# Nanobody substitutions against a bacterial DUF2249 protein

A glutamate on a helix sits in the middle of this site on a bacterial DUF2249 domain-containing protein, between a hydrophobic patch and a largely acidic loop that leads into a strand.

Target sequence: MQLPTSDANKPHSIPTLNASEIPHAVRHGAIHGALGTLNVGEAMILIAPHNPVPLLKEVEAREEDFELDYLKEEENDFHIKFTRVS

Starting nanobody (VHH) sequence: EVQLVESGGGLVQPGGSLRLSCAASGFTISDYGMSWVRQAPGKGLEWIGRIKESGRTNYNPSLKSLVTISRDNSKNTLYLQMNSLRAEDTATYYCARAIGPVLRNPLAGMDYWGQGTTVTVSS

Co-folded model of the target and the binder:
């Protein structure tokens, strides 16, 4: 029996979380958990239906420094790239 | 009403030092990130740096050796210390309140701005 092989040569994509798919009760915790896995130079994308201002203030309060890039800013559709810079 | 009022500008000789102040009212300065931005005559805006809610600072790399941002929470006041001033540092200096982390465009994400204070570096 031959085990499935992974495609180790594929480029890695930037991890993407859709806030709407995370239950509300654990949403901020899940997002913070994901941010905590990033090393300097690594990034993730958050998709949200609104500009997540309360979350952004929480991220600013973290010990890590992040740089944000709004990849998409439309009514009900925000894509925000968080890059750890230190 | 949120207000930011810069002061401390004026004429300074090359090589001199100057400390600018930004008095904040209508909010608690330590609850927000705060930035300094400058605009030289005939030029665009140039971000100088930011102090985070935590007190940590981030600077424009080209200016990092010349400036220090600090605040006094008991006076609700932001400061910009500038040293070794050059003619090219002649500008109007603004403070601004930031929301959230630094954006890729560091001039974005600021919701209130002061009126500015003018620094002229000339012999």
């Amino acid at each position: 029996m031959q085990l499935p092989t992974s495609d180790a040569n594929k480029p890695h994509s930037i991890p993407t979380l859709n806030a709407s798919e995370i239950p509300h009760a654990v949403r901020h915790g899940a997002i913070h958990g994901a941010l905590g896995t990033l090393n300097v130079g690594e990034a993730m994308i958050l998709i949200a239906p609104h500009n997540p201002v309360p979350l952004l203030k929480e991220v600013e309060a973290r010990e890590e420094d992040f740089e944000l890039d709004y990849l998409k800013e439309e009514e009900n559709d925000f894509h925000i790239k968080f890059t750890r810079v230190s | 009403e949120v207000q930011l009022v810069e002061s401390g500008g004026g004429l300074v000789q090359p090589g001199g030092s100057l400390r600018l102040s930004c008095a904040a009212s209508g909010f608690t300065i330590s609850d927000y990130g705060m930035s300094w931005v400058r605009q030289a005559p005939g030029k665009g805006l140039e971000w100088i740096g930011r102090i985070k809610e935590s007190g940590r600072t981030n600077y424009n790399p080209s200016l990092k050796s010349l400036v220090t941002i600090s605040r006094d929470n008991s006076k609700n006041t932001l400061y910009l210390q500038m040293n070794s001033l050059r003619a090219e540092d002649t500008a109007t200096y603004y403070c601004a309140r930031a929301i959230g982390p630094v954006l890729r465009n560091p001039l974005a994400g600021m919701d209130y701005w002061g009126q500015g204070t003018t620094v002229t570096v000339s012999s």

Every structure and effect on binding described here comes from computation, not experiment. Numbering is sequential along each chain, making that glutamate target E60. Each mutant is built from and compared with the parent sequence, the best binder so far. CDR1, CDR2 and CDR3 are the nanobody's variable loops.

## L103→T

Q: Is L103→T likely to strengthen binding?

A: Yes, it is predicted to, and T103 enters the parent sequence. In CDR3, leucine and threonine both rest against the target's strand residues L68 and Y70. A smaller, more polar side chain may suit the edge of this patch, though the unchanged contacts do not explain the gain.

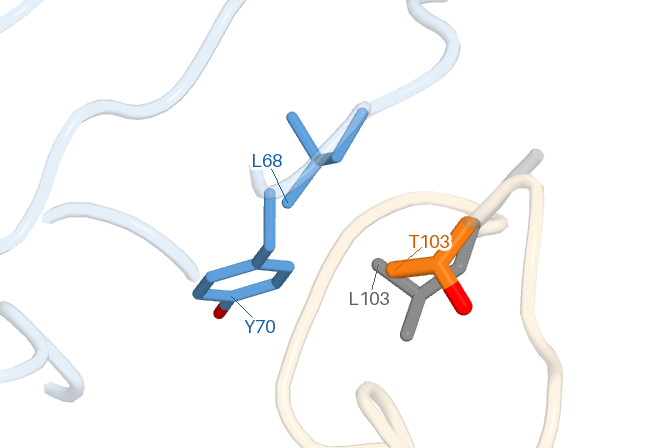
L103→T, with the old side chain in gray, the new one in orange, and target L68 and Y70 in blue. The close-ups each come from a single predicted structure, whose polar contacts are dashed; some don't hold up in repeat predictions, and the text doesn't count them.

## E53→Q

Q: Does E53→Q reduce the binder's predicted affinity?

A: No, predicted affinity rises, and Q53 is carried forward. The CDR2 glutamate forms a salt bridge with target K57, whereas glutamine hydrogen-bonds to that residue's backbone and lies against target E60 and A61. Binder I99 gains a backbone hydrogen bond to K57 as binder D31 loses its own. Removing a negative charge near E60 plausibly outweighs the lost salt bridge.

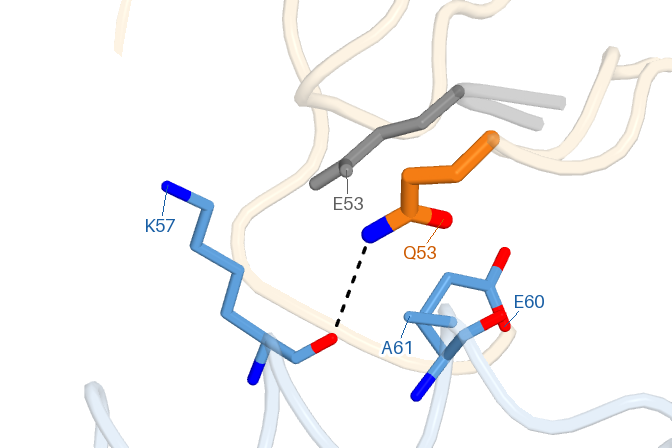
E53→Q beside target K57, E60 and A61.

## P101→Y

Q: In what direction, if any, would P101→Y move predicted binding?

A: Sharply downward in the prediction, so P101 stays. This CDR3 proline nestles among target L56, V59, E60, F66 and L68, spanning helix and strand. With tyrosine, the binder cannot be placed reliably. The bulky ring may not fit, and the loop may need proline's rigidity.

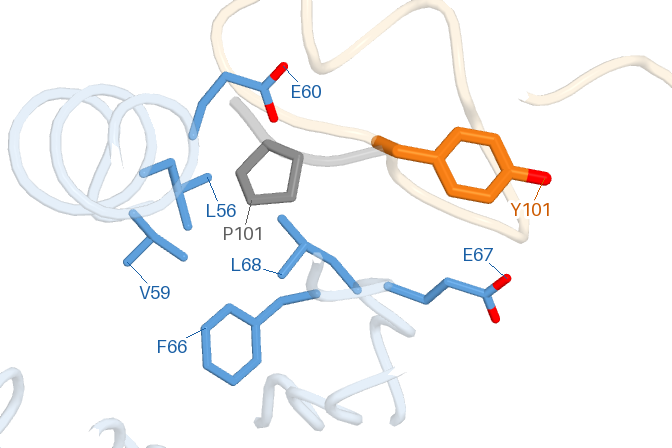
P101→Y among target L56, V59, E60, F66, E67 and L68.

## K52→H

Q: Is K52→H likely to strengthen binding?

A: No, it is expected to weaken it greatly, and K52 remains. From CDR2, lysine lies along target E60, hydrogen-bonds to the backbone of R62 and E64, and pairs with D65. Histidine contacts only E60, adding a hydrogen bond there, and binder I99 loses its bond to target K57. Shorter and mostly uncharged, histidine seems unable to engage the acidic loop.

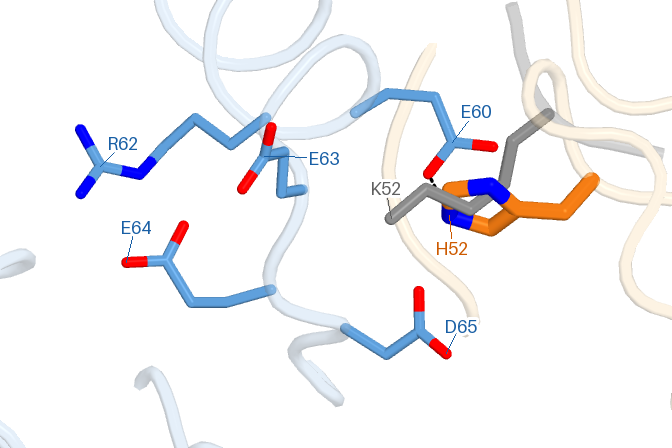
K52→H with target E60 and R62 through D65.

## R50→F

Q: Does R50→F reduce the computed affinity?

A: Yes, computed affinity falls steeply, and the parent sequence keeps R50. This CDR2 arginine forms salt bridges with target E60 and D65, while phenylalanine merely leans on E60. Binder K52 gains a salt bridge to E60 but gives up its bonds to the target's loop backbone, and binder I99 loses its bond to target K57. The positive charge probably both complements the acids and helps organize neighboring contacts.

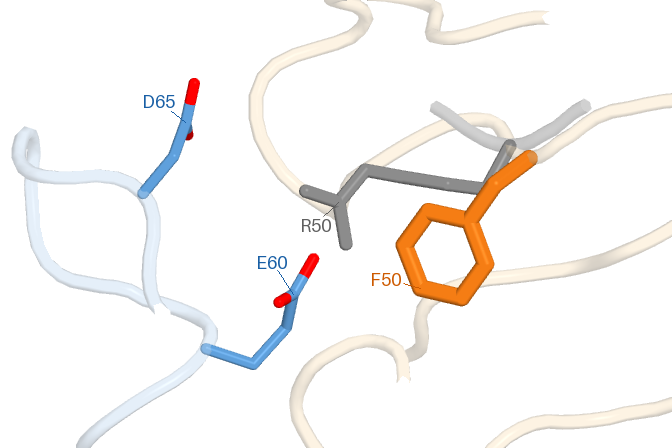
R50→F near target E60 and D65.

## G33→A, P101→A and V102→R

Q: Which way, if any, would G33→A, P101→A and V102→R move modelled binding?

A: Far downward in the model, so none is kept. In the parent sequence, G33 of CDR1 grazes target E60, P101 occupies the hydrophobic patch, and V102 of CDR3 bonds backbone to backbone with target L68. The mutant has no dependable bound structure, and the loss cannot be assigned to any one substitution.

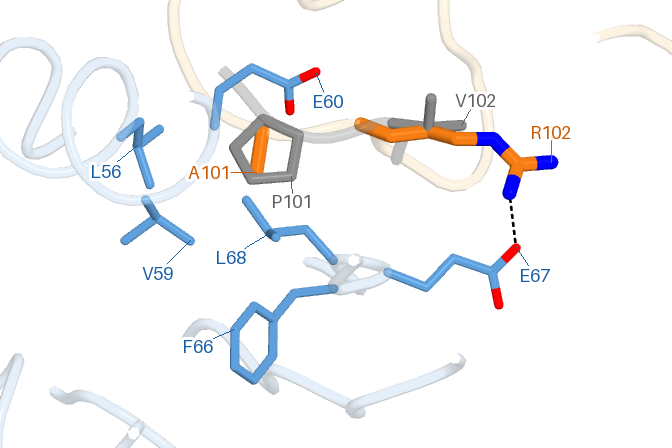
P101→A and V102→R with target L56, V59, E60 and F66 through L68.

## G33→W, N58→H and V102→H

Q: Are G33→W, N58→H and V102→H likely to strengthen binding?

A: No, much weaker binding is predicted, and the parent sequence stands. Beforehand, G33 and the CDR2 residue N58 only brush target E60 and D65, respectively, while V102 bonds to the backbone of target L68. The mutant's placement is uncertain. Tryptophan may crowd the space glycine leaves, but its effect is not isolated.

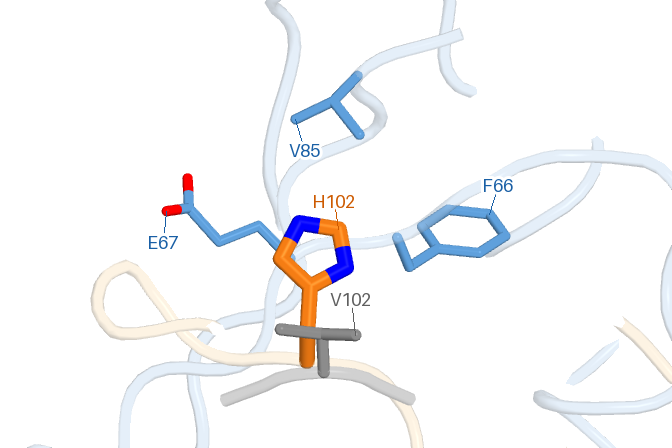
V102→H with target F66, E67 and V85.

## V102→P

Q: Does V102→P reduce the expected affinity?

A: No, expected affinity is about the same, and the parent sequence is unchanged. Valine and proline each make the backbone hydrogen bond with target L68. Since proline has no amide hydrogen to donate, the binder presumably supplies its carbonyl oxygen, which either residue can offer.

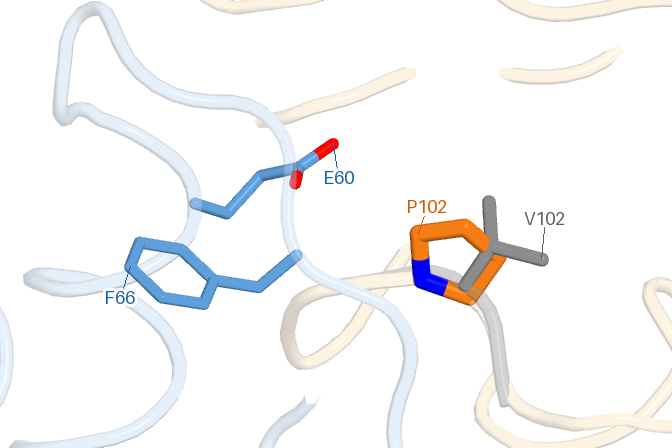
V102→P near target E60 and F66.

## G33→A, I99→L and P101→F

Q: In what direction, if any, would G33→A, I99→L and P101→F shift predicted binding?

A: The prediction moves steeply downward, and the mutant is set aside. In CDR3, I99 contacts target V53 and L56 and bonds to the K57 backbone, complementing binder P101 on the patch; G33 skims target E60. No trustworthy complex emerges after the substitutions. An aromatic ring at 101 recalls P101→Y, although the other changes may contribute.

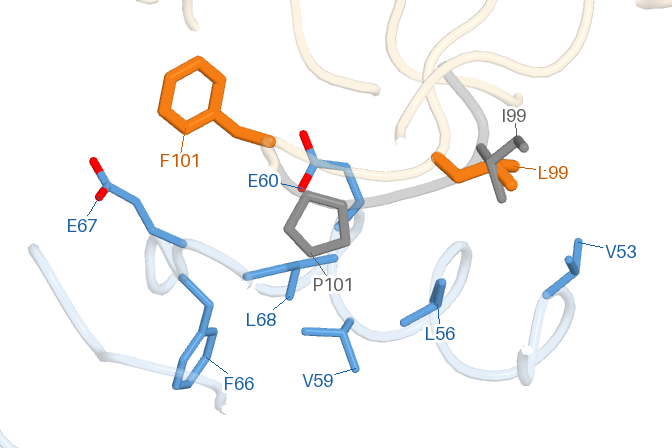
P101→F and I99→L with target V53, L56, V59, E60 and F66 through L68.

## I99→L, P101→A and V102→R

Q: Are I99→L, P101→A and V102→R likely to tighten binding?

A: No, they are predicted to loosen it greatly and are dropped. L99 keeps only target V53, A101 trades proline's snug fit for glancing contact with target F66, E67 and L68, and R102 lacks valine's backbone bond to L68. Binder T103 also leaves target Y70, and binder R104 loses its backbone bond to L68. Together, the substitutions appear to unseat much of CDR3.

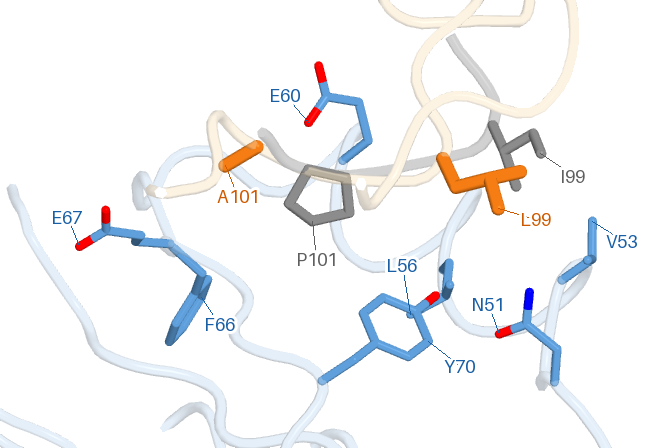
P101→A and I99→L with target N51, V53, L56, E60, F66, E67 and Y70.

## R56→Y

Q: Does R56→Y reduce the modelled affinity?

A: Yes, modelled affinity drops a long way, so R56 is retained. This CDR2 arginine forms a salt bridge with target D65, whereas tyrosine finds no lasting partner. Binder I99 also loses its bond to target K57, and binder P101 its contact with target F66. A neutral ring seems a poor replacement for positive charge beside this aspartate.

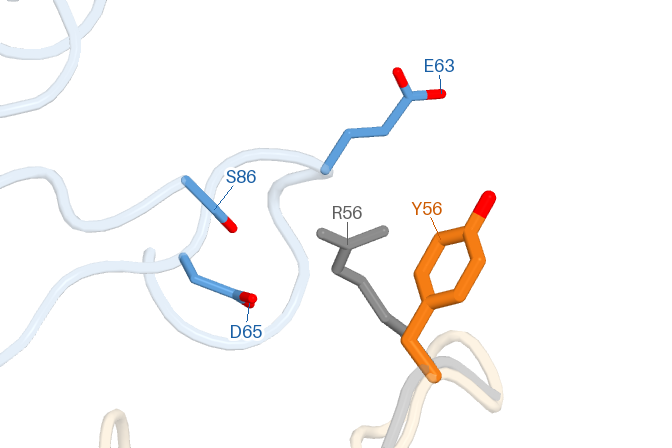
R56→Y with target E63, D65 and S86.

## I99→F

Q: Which way, if any, would I99→F move computed binding?

A: Neither way; computed binding roughly stays put, and I99 remains. Like isoleucine, phenylalanine sits against target V53 and L56 and makes the backbone bond with K57. This position apparently has room for a larger hydrophobic side chain but gains little from it.

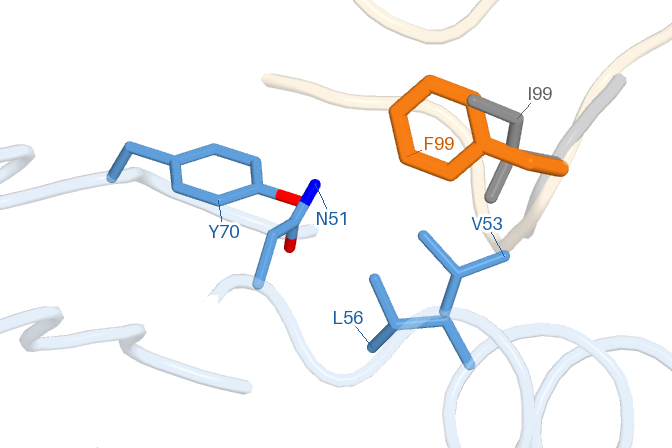
I99→F beside target N51, V53, L56 and Y70.

## R50→N, Q53→L and T103→R

Q: Are R50→N, Q53→L and T103→R likely to strengthen binding?

A: No, they are expected to weaken it and are not adopted. N50 loses arginine's salt bridges to target E60 and D65. L53 still meets target E60 and A61 but lacks glutamine's hydrogen bond to K57. R103 keeps target Y70, leaves L68 and pairs with E73. Binder K52 exchanges its loop backbone bonds for a salt bridge to target E60, and binder I99 loses its backbone bond. The new charge pairs seem insufficient to offset these losses.

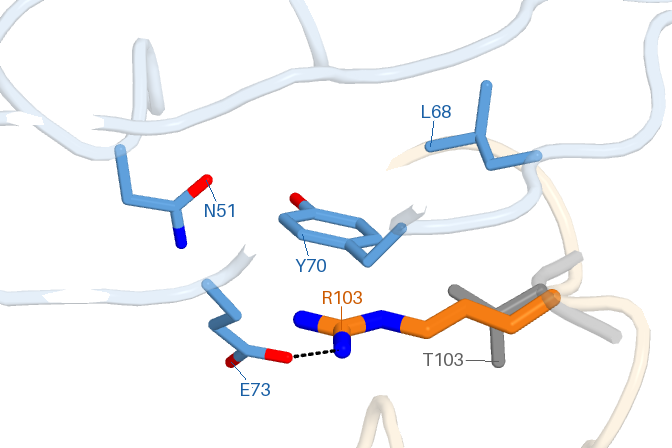
T103→R with target N51, L68, Y70 and E73.

## D31→Y, K52→N and P101→M

Q: Do D31→Y, K52→N and P101→M reduce predicted affinity?

A: Yes, the predicted loss is large, and the parent sequence holds. D31 in CDR1 hardly reaches target K57, but binder K52 grips the acidic loop and P101 the hydrophobic patch. The mutant cannot be positioned with confidence. Disturbing those latter residues is a plausible cause, though individual effects are unresolved.

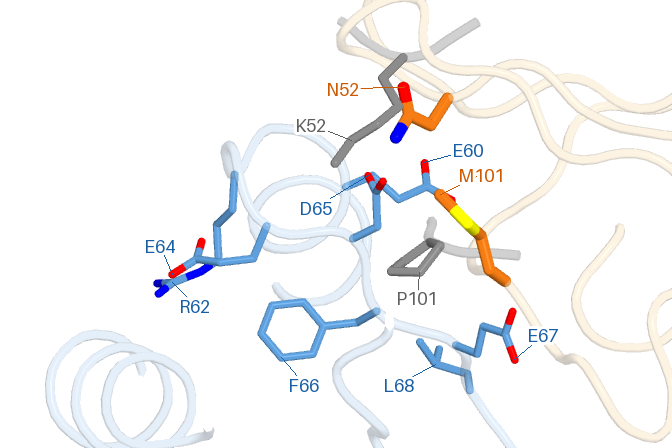
P101→M and K52→N with target E60, R62 and E64 through L68.

## K52→V, R56→T and G100→Y

Q: In what direction, if any, would K52→V, R56→T and G100→Y move expected binding?

A: A long way downward is the prediction, so none carries forward. Binder K52 and R56 both pair with target D65, while G100 in CDR3 lightly touches target L56, K57 and E60. The mutant yields no reliable arrangement. Lost positive charge and added bulk against the helix could each contribute.

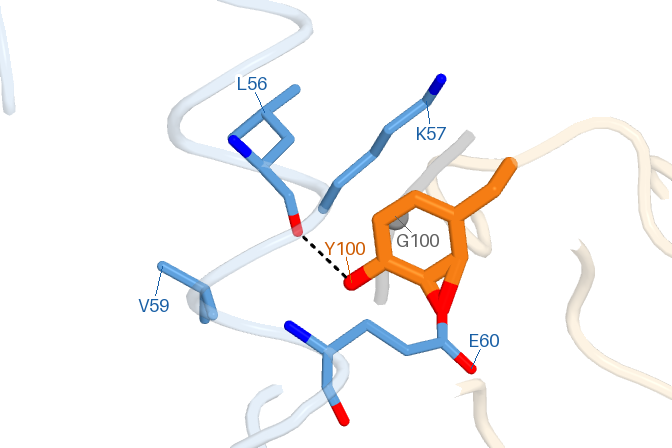
G100→Y beside target L56, K57, V59 and E60.

## S54→N, N58→H and V102→P

Q: Are S54→N, N58→H and V102→P likely to strengthen binding?

A: Yes, stronger binding is predicted, and all three join the parent sequence. In CDR2, S54 has no persistent contact, whereas N54 brushes target R62 and E63. H58, like asparagine, grazes target D65, and P102 preserves the backbone bond with target L68. Binder I99 loses contact with target L56, and binder R104 its backbone bond to L68. These contacts do not explain the gain. Because V102→P alone is about neutral, the CDR2 substitutions or the combination may be responsible.

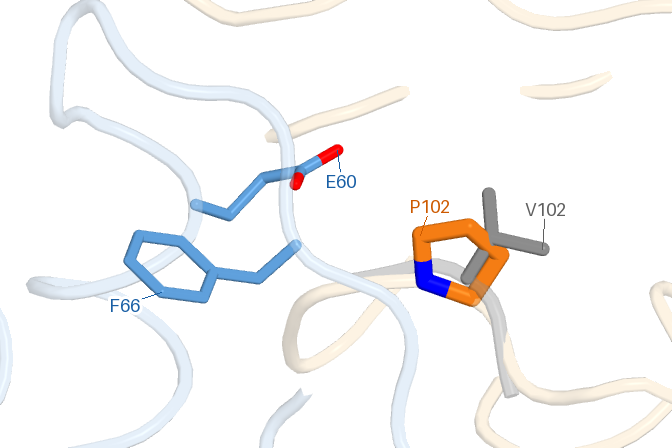
V102→P alongside target E60 and F66.

## R50→K, K52→L and G100→Y

Q: Do R50→K, K52→L and G100→Y reduce the computed affinity?

A: Yes, computed affinity is far lower, and the parent sequence is retained. There, R50 pairs with target E60, K52 engages target E60, R62, E64 and D65, and G100 skims the helix. The mutant's bound position is unresolved. Lysine preserves the charge at 50, but leucine cannot reproduce K52's polar bonds and tyrosine may crowd the helix; no single cause is established.

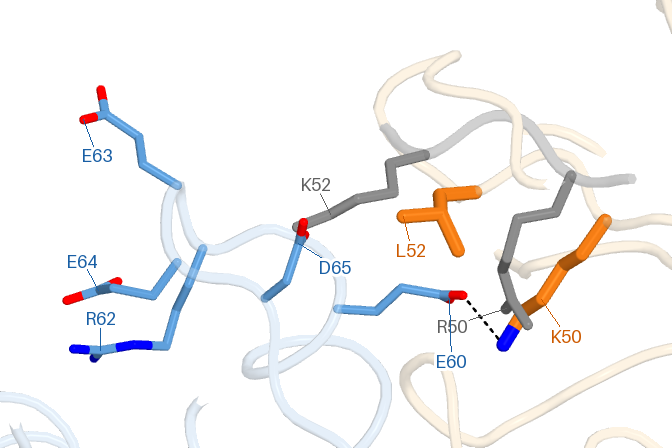
K52→L and R50→K with target E60 and R62 through D65.

## The resulting design and the target's preferences

The best design combines E53→Q, S54→N, N58→H, V102→P and L103→T, and is predicted to bind far better than the start.

Final sequence: EVQLVESGGGLVQPGGSLRLSCAASGFTISDYGMSWVRQAPGKGLEWIGRIKQNGRTHYNPSLKSLVTISRDNSKNTLYLQMNSLRAEDTATYYCARAIGPPTRNPLAGMDYWGQGTTVTVSS

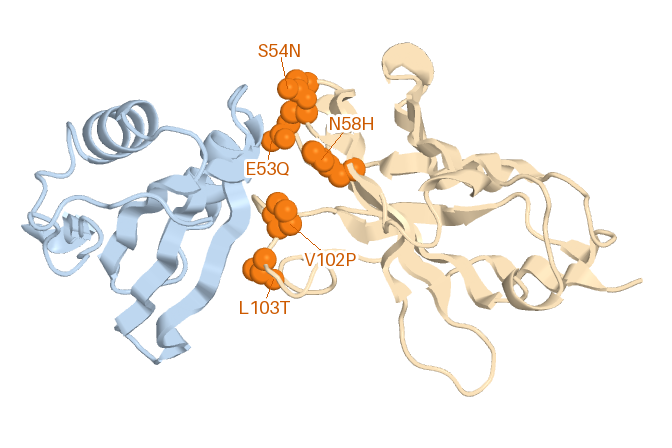
The whole final complex, with the target pale blue, the binder pale orange, and side chains that differ from the start as orange spheres.

The predictions favor a positively charged CDR2 facing target E60 and D65: arginines at binder positions 50 and 56, and a lysine at 52 that also reaches the target's loop backbone. At binder position 53, they prefer neutral, hydrogen-bonding glutamine to glutamate.

In CDR3, they favor compact proline at 101 between the target's helix and strand, and threonine over leucine at 103. Position 99 accepts isoleucine or phenylalanine, and 102 accepts valine or proline, each preserving a backbone hydrogen bond to the target.

They argue against replacing the charges at binder positions 50, 52 and 56 with neutral side chains, or placing an aromatic ring at 101. Keeping glycine at 33 and 100 also looks prudent, although that evidence comes only from combined substitutions.